Engineer: How does a binder cover a helical surface where greasy side chains lie among amides and charges? The target is a bacterial four helix bundle protein: MSTKRFQELQVYQLSEQLADDIWKIVDGWHFFAKDTIGKQIVRSADSIGANIAEGFGRGSYQENKRFVKIARGSLNETQHWLRRAYTRNLLTTEQINSILIIINELAPKLNSYLNSIGNLPNDKSQMTND

The starting design is a 64-residue minibinder: QLTFREQLDVLERKASGDPTAHEFLELAVQAQFVKFEAEQAGDGAAARLARARYERFSRESKER

Structure prediction before any mutation:
Amino acid sequence: MSTKRFQELQVYQLSEQLADDIWKIVDGWHFFAKDTIGKQIVRSADSIGANIAEGFGRGSYQENKRFVKIARGSLNETQHWLRRAYTRNLLTTEQINSILIIINELAPKLNSYLNSIGNLPNDKSQMTND
Amino acid sequence: QLTFREQLDVLERKASGDPTAHEFLELAVQAQFVKFEAEQAGDGAAARLARARYERFSRESKER
Repeated sequence: MSTKRFQELQVYQLSEQLADDIWKIVDGWHFFAKDTIGKQIVRSADSIGANIAEGFGRGSYQENKRFVKIARGSLNETQHWLRRAYTRNLLTTEQINSILIIINELAPKLNSYLNSIGNLPNDKSQMTND
Repeated sequence: QLTFREQLDVLERKASGDPTAHEFLELAVQAQFVKFEAEQAGDGAAARLARARYERFSRESKER
């Protein structure tokens, strides 16, 4: 399948959904939580999609892979902060479950996307390996 | 400090006590966090066990 814009990528769409859901939850937190863990988790969640978009725009397989690895690191950081937020009673069980459903789809798809870069079965021309 | 398997054993004991749907959802969330931590520690066996527990506890939550 030929993907012409990063917004068409399933991993991008899932990362956007994840970040938006986290934003809505954090927006409802009391000030101390917003100003500490809230800043951290919003930043890491937003970074997932931002790095997917940047890698897509780089025009080489090697650079795209590099940014997707950074996105994967941001997803790991987001999971860290989610565990801390849940332990601190900042998330209801329903809220964290909603978020984990998205992550359980995104994490393996992000790995599959990373592994697909430069390995398209029918595309053996046109792109450079940096 | 409990190992990942000991943490999963604690969750299993709670699961055998006839939990409510909401309590199973809580167990599922806890199993998912054990899975994440086991993956970060490179403990694939614990991560696979934790995933299986997550899937079972999630199903039990929905069926109640």

Analyst: It has to bury nonpolar surface without stranding polar groups. Its second helix lies against the target's Leu82, Tyr86, Ile96 and Leu100, with Gln79, Arg83 and Asn104 alongside. All structures and outcomes here are computed predictions, with nothing measured in a lab.

Engineer: Each step edits the best design so far, the parent. First come E26Q and V29E. Binder Glu26 rests on target Thr93, and Val29 on Tyr86 and Ile96. What is the expected affinity change?

Analyst: A large decrease, with no reliable bound arrangement. Burying a charge at position 29 is the likely problem, though the edits aren't separated.

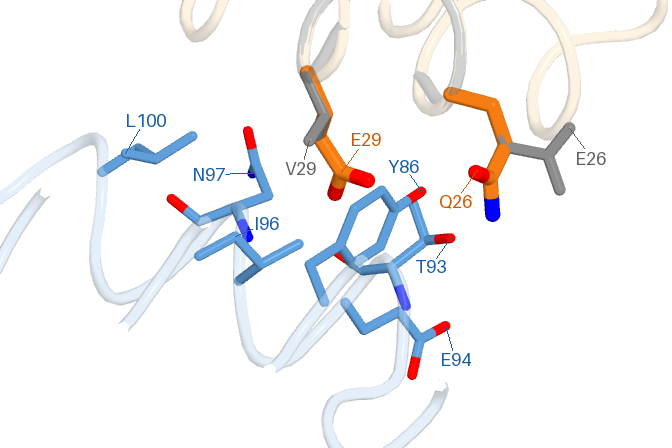
V29E and E26Q overlaid on the parent's pose near Tyr86, Thr93 and Ile96, with old side chains gray, new ones orange and target residues blue. Throughout, dashed lines are the polar contacts of just the one model drawn; a bond that most other predictions lack is treated as absent in the text.

Engineer: Binder Leu25 touches target Thr93 and Asn97, Phe33 sits among Leu82, Arg83, Tyr86 and Ile96, and Tyr54 grazes Asn97, Ile101 and Asn104. Is predicted binding better after L25I, F33Y and Y54F, or not?

Analyst: It's far worse, and the binder's placement becomes uncertain. The added hydroxyl at position 33 may suit its largely nonpolar surroundings poorly.

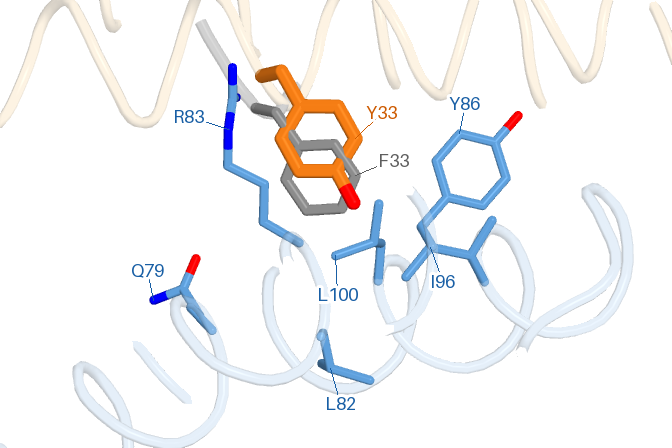
F33Y among target Leu82, Arg83, Tyr86 and Ile96.

Engineer: Binder Glu26 meets target Thr93, while Gln32 lies on Leu100 and hydrogen-bonds to Asn104. How do E26L and Q32N affect binding strength?

Analyst: Predicted strength falls sharply, leaving no dependable pose. The shorter asparagine may not reach Asn104.

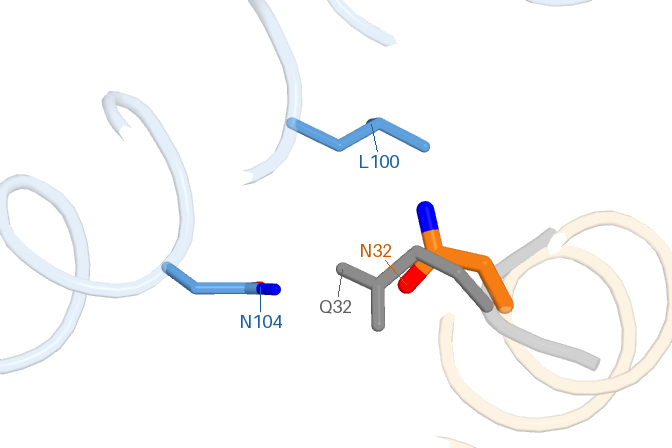
Q32N overlaid on the parent's pose beside target Leu100 and Asn104.

Engineer: Binder His22 just brushes target Thr93, and Phe33 occupies the patch around Leu82 and Tyr86. What affinity change is expected for H22Y with F33Y?

Analyst: A large decrease, without a settled pose. Two steps containing F33Y now fare badly, which casts suspicion on the hydroxyl without isolating it.

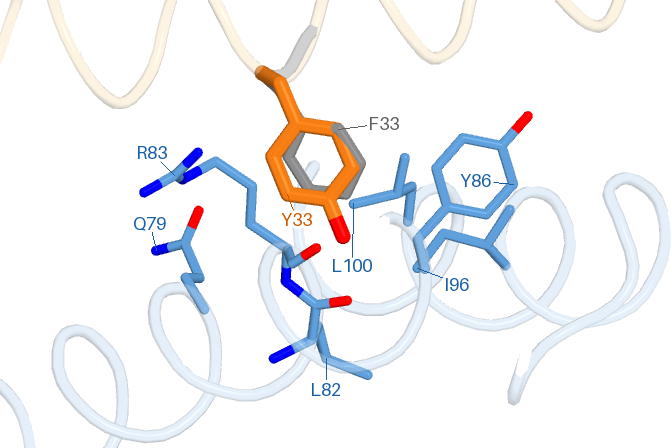
F33Y overlaid on the parent's pose near target Leu82, Arg83 and Tyr86.

Engineer: Binder Val29 touches target Tyr86 and Ile96, Gln32 touches Leu100 and Asn104, and Ala45 has no steady partner. Is predicted binding better after V29I, Q32Y and A45E?

Analyst: Better, yes, and this becomes the parent. Ile29 additionally reaches Thr93 and Leu100. Tyr32 keeps Leu100 and hydrogen-bonds to Gln79, while Glu45 stays off the target. The larger side chains at 29 and 32 probably fill the interface more completely.

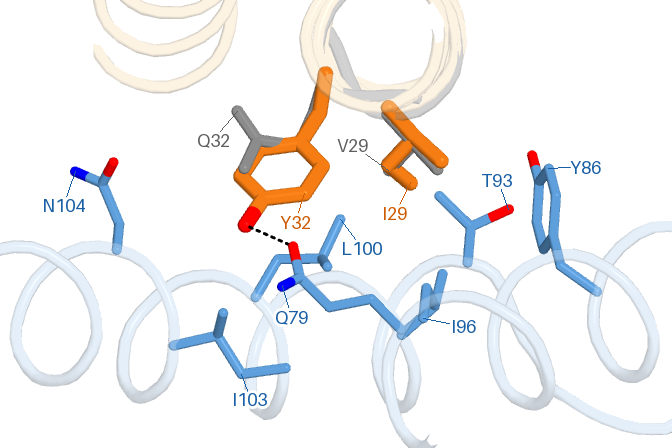
V29I and Q32Y against target Gln79, Tyr86, Ile96 and Leu100.

Engineer: Binder Ile29 now spans target Tyr86, Thr93, Ile96 and Leu100, and Phe36 covers Asn76, Gln79 and His80. What is the impact of I29T and F36S?

Analyst: Modelled binding strength decreases. Thr29 gains a hydrogen bond to Asn97, but Ser36 only skims Gln79. The new bond apparently cannot repay the lost packing.

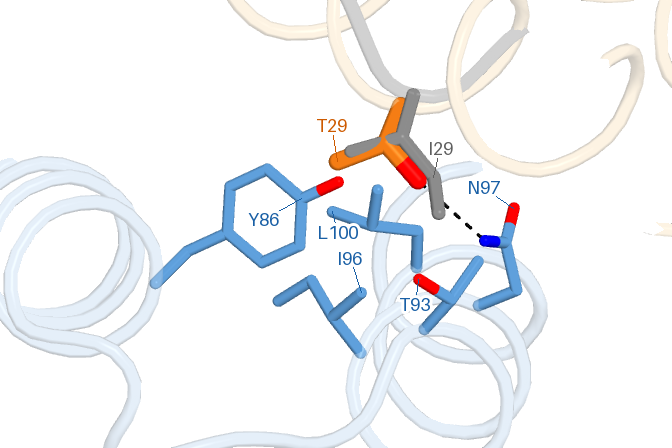
I29T near target Tyr86, Ile96, Asn97 and Leu100.

Engineer: Binder Ile29 and Tyr32 share target Leu100, and Tyr32 bonds to Gln79. What is the expected affinity change for I29Y with Y32I?

Analyst: A large decrease, with no trustworthy placement. The swap preserves composition, so shape probably matters: a ring may crowd position 29, while isoleucine may underfill 32.

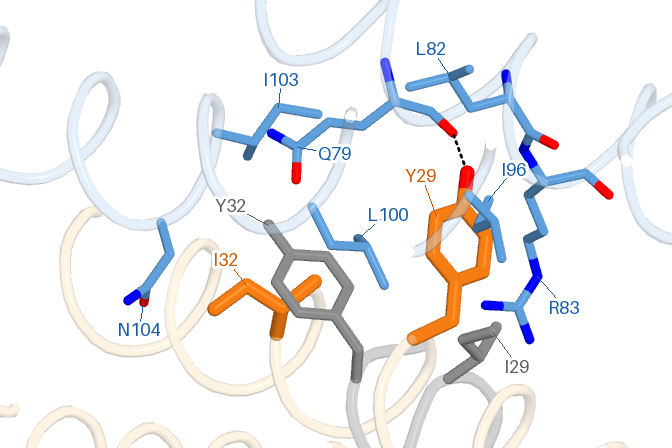
I29Y and Y32I near target Gln79, Ile96 and Leu100.

Engineer: Binder Leu25 lies against target Thr93 and Asn97, and Glu37 forms a salt bridge with Arg83. Is predicted binding better after L25E and E37A, or not?

Analyst: No, it's worse. Glu25 keeps Thr93 but sits near the target's negative Glu94, and Ala37 loses Arg83. Both repulsion and the missing bridge could contribute.

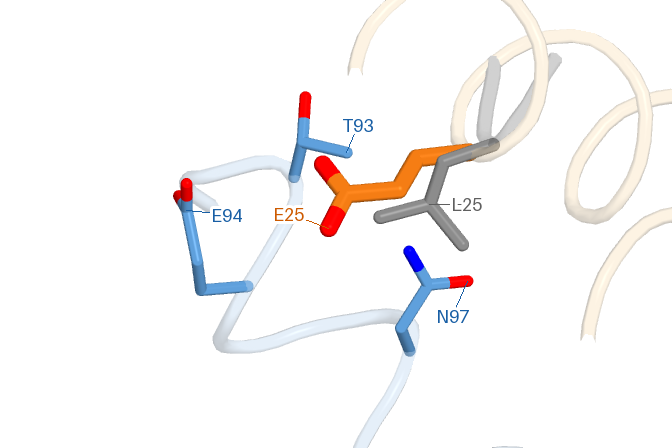
L25E beside target Thr93, Glu94 and Asn97.

Engineer: On the binder's third helix, Arg51 hydrogen-bonds to target Asn104, and Arg53 makes no lasting contact. What do R51Q and R53I do to binding strength?

Analyst: Predicted strength increases, and both edits carry forward. Gln51 keeps the Asn104 bond and Ile53 stays off the target, so the contacts don't explain the gain.

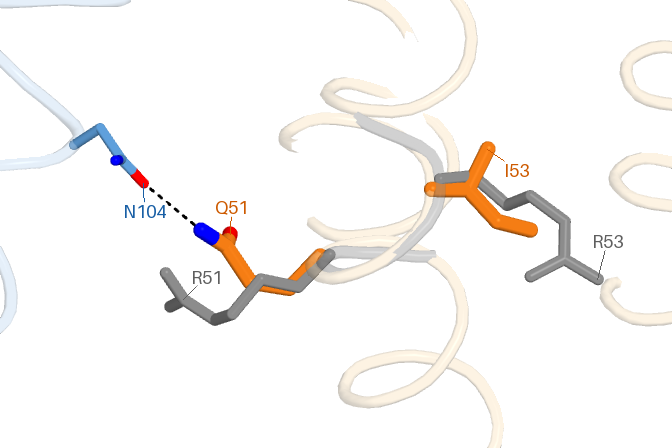
R51Q and R53I with target Asn104.

Engineer: Binder Leu25 contacts target Thr93 and Asn97, Gln40 grazes Asn76, and Tyr54 skims Leu100, Ile101 and Asn104. What affinity change is expected for L25Q, Q40S and Y54F?

Analyst: A decrease. Phe54 settles against Asn104, but Gln25 loses Asn97, Ser40 has no steady partner, and binder His22 loses a hydrogen bond to target Glu94. Position 25 may prefer a nonpolar side chain.

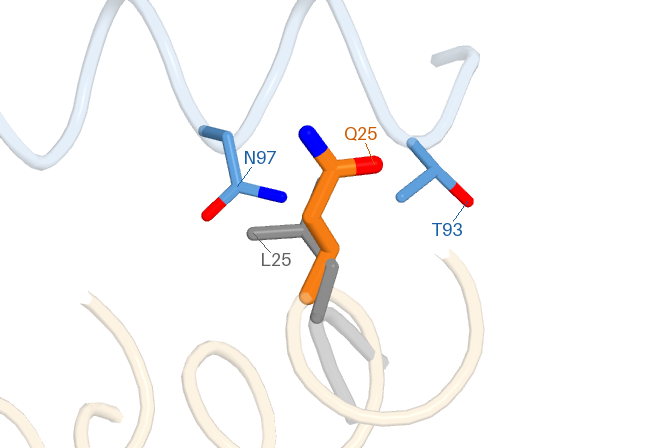
L25Q beside target Thr93 and Asn97.

Engineer: Binder Glu26 brushes target Tyr86 and Thr93, Ile29 presses on both plus Ile96 and Leu100, and Gln40 grazes Asn76. Is predicted binding better after E26L, I29V and Q40D?

Analyst: It's far worse. Leu26 remains peripheral, Val29 loses Thr93, and Asp40 makes no stable contact. Binder Phe33 also loses Leu82 and Tyr86, suggesting that these edits loosen the neighbouring packing.

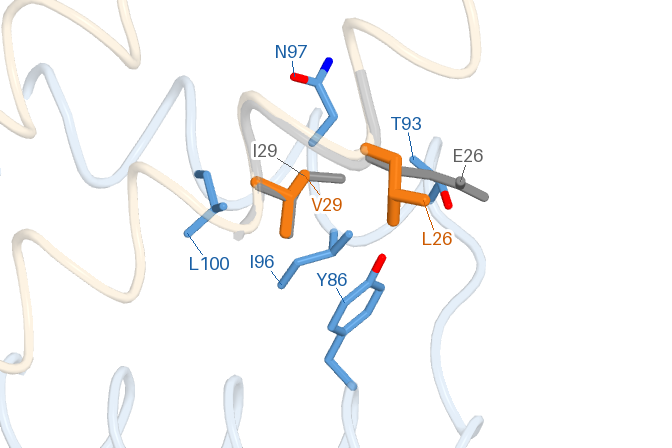
I29V and E26L near target Tyr86, Thr93 and Ile96.

Engineer: Binder Ile29, Tyr32 and Phe33 all touch target Leu100 in this parent. How do I29Q, Y32K and F33M affect binding strength?

Analyst: Computed strength drops steeply, and no clear pose emerges. Removing two rings while bringing an amide and a charge onto a greasy patch probably dismantles the interface core.

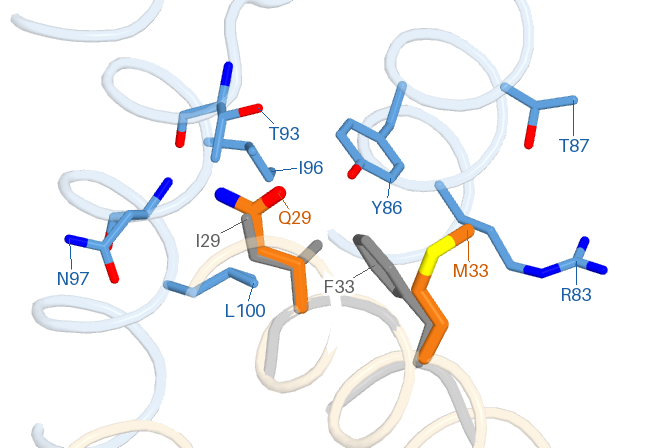
F33M and I29Q overlaid on the parent's pose near target Arg83, Tyr86 and Ile96.

Engineer: Binder Tyr32 meets target Gln79 and Leu100, and Glu37 pairs with Arg83. What is the expected affinity change for Y32D with E37K?

Analyst: A large decrease, with the binding geometry unresolved. Aspartate would put a charge against Leu100, and lysine would face the positive Arg83, so either could be responsible.

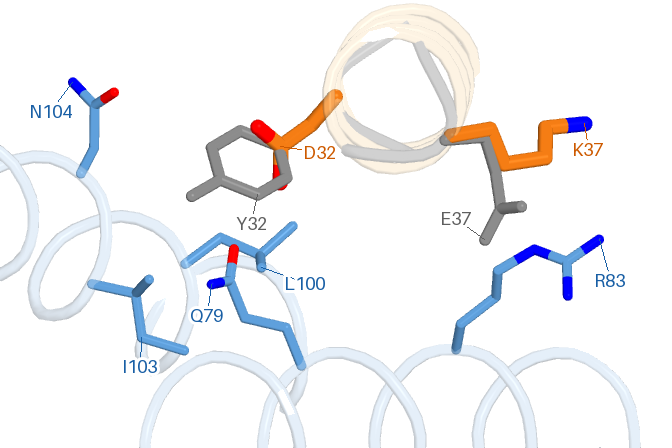
Y32D and E37K overlaid on the parent's pose near target Gln79, Arg83 and Leu100.

Engineer: Binder His22 touches target Thr93 and hydrogen-bonds to Glu94, while Gln51 bonds to Asn104. Is predicted binding better after H22Q and Q51P, or not?

Analyst: No, worse. Gln22 bonds to Thr93 instead, and Pro51 loses Asn104, although binder Glu55 picks it up. Proline lacks a backbone amide hydrogen and may also disturb the third helix.

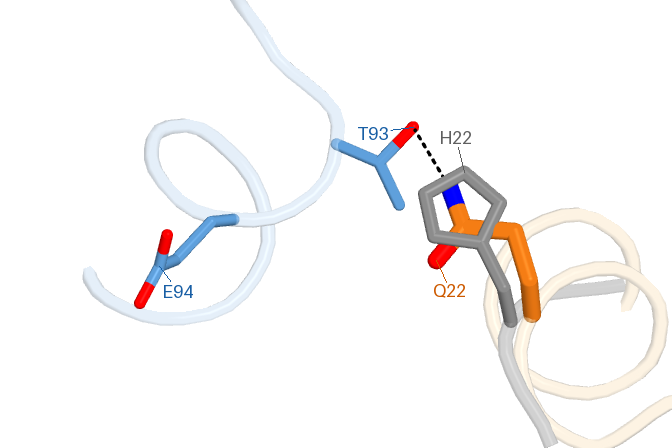
H22Q beside target Thr93 and Glu94.

Engineer: Binder Phe33 nestles among target Leu82, Arg83, Tyr86, Ile96 and Leu100, and Phe36 covers Asn76, Gln79 and His80. What is the impact of F33Y and F36D?

Analyst: Predicted binding strength decreases greatly. Tyr33 retains only Arg83, and Asp36 has no steady contact. Losing so much ring packing is the likely cause.

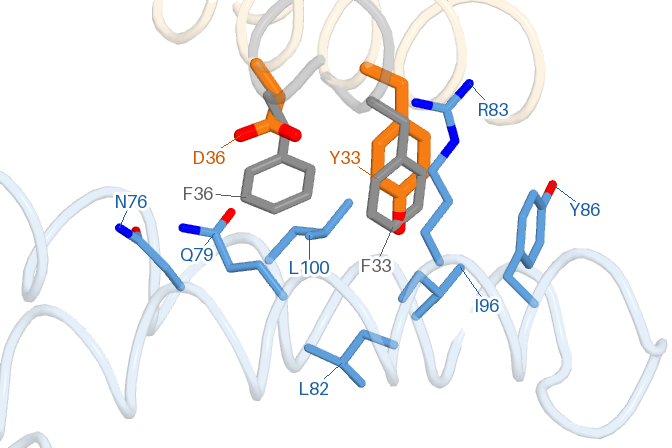
F33Y and F36D near target Asn76, Gln79, Arg83 and Tyr86.

Engineer: Binder Ile29 reaches target Thr93 as well as the nonpolar patch, and Tyr32 meets Gln79 and Leu100. What affinity change is expected for I29V with Y32N?

Analyst: A decrease. Both still touch Leu100, but Val29 loses Thr93, Asn32 lacks the Gln79 bond, and binder Phe33 loses Leu82 and Leu100. Smaller side chains seem to support the core less well.

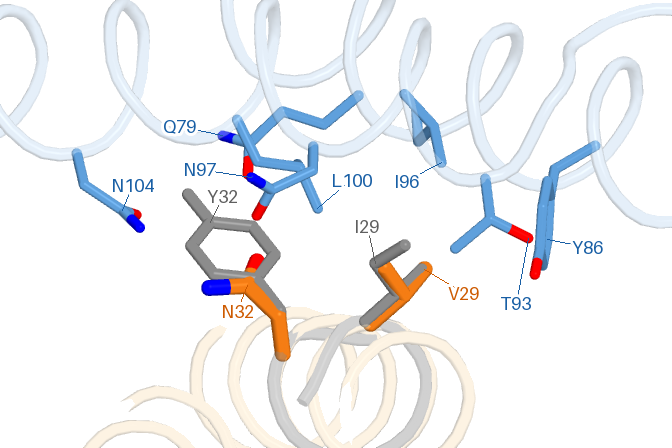
I29V and Y32N near target Gln79, Thr93 and Leu100.

Engineer: Binder Leu25 rests on target Thr93 and Asn97, and Tyr32 lies on Leu100 while bonding to Gln79. Is predicted binding better after L25M and Y32F, or not?

Analyst: Better, yes, and both edits stay. Met25 keeps the same partners. Phe32 gives up the Gln79 bond and lies against Leu100, Ile103 and Asn104. Broader ring packing may outweigh that bond, though flexible methionine could also contribute.

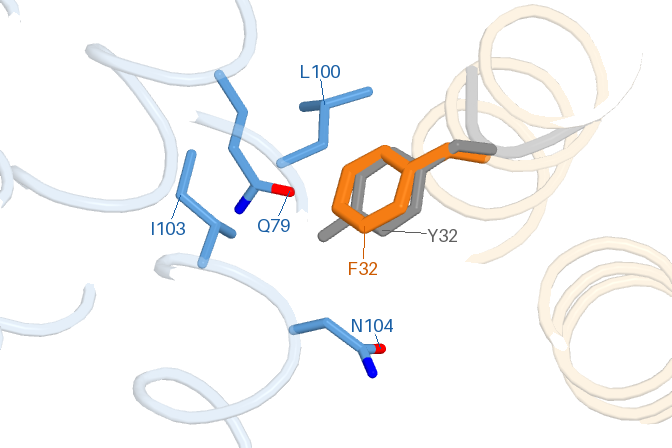
Y32F among target Gln79, Leu100, Ile103 and Asn104.

Engineer: Which design is best overall?

Analyst: That one, predicted to bind far better than the start. It carries L25M, V29I, Q32F, A45E, R51Q and R53I: QLTFREQLDVLERKASGDPTAHEFMELAIQAFFVKFEAEQAGDGEAARLAQAIYERFSRESKER

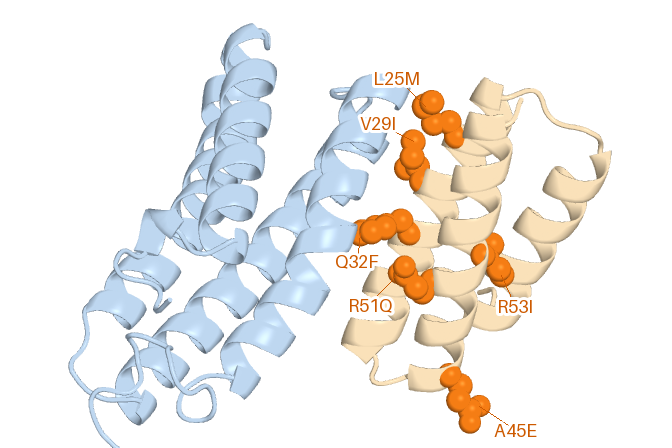
The final complex, with the target pale blue, the binder pale orange and side chains that differ from the start as orange spheres.

Engineer: What does this target want from a binder?

Analyst: The predictions favor a closely fitted nonpolar face on the binder's second helix. That means isoleucine at 29 against target Tyr86, Thr93, Ile96 and Leu100, an aromatic ring at 32 over Leu100, phenylalanine at 33 beside Leu82 and Tyr86, and another at 36 across Asn76, Gln79 and His80. Methionine or leucine suits position 25.

Around that face, they favor polar partners: binder Glu37 for target Arg83, His22 for Glu94, and Gln51 for Asn104. They disfavor charged or small polar residues in the core, tyrosine at 29 or 33, like charges near target Arg83 or Glu94, and proline at 51. Every step combines edits, so each preference at a single position remains an inference.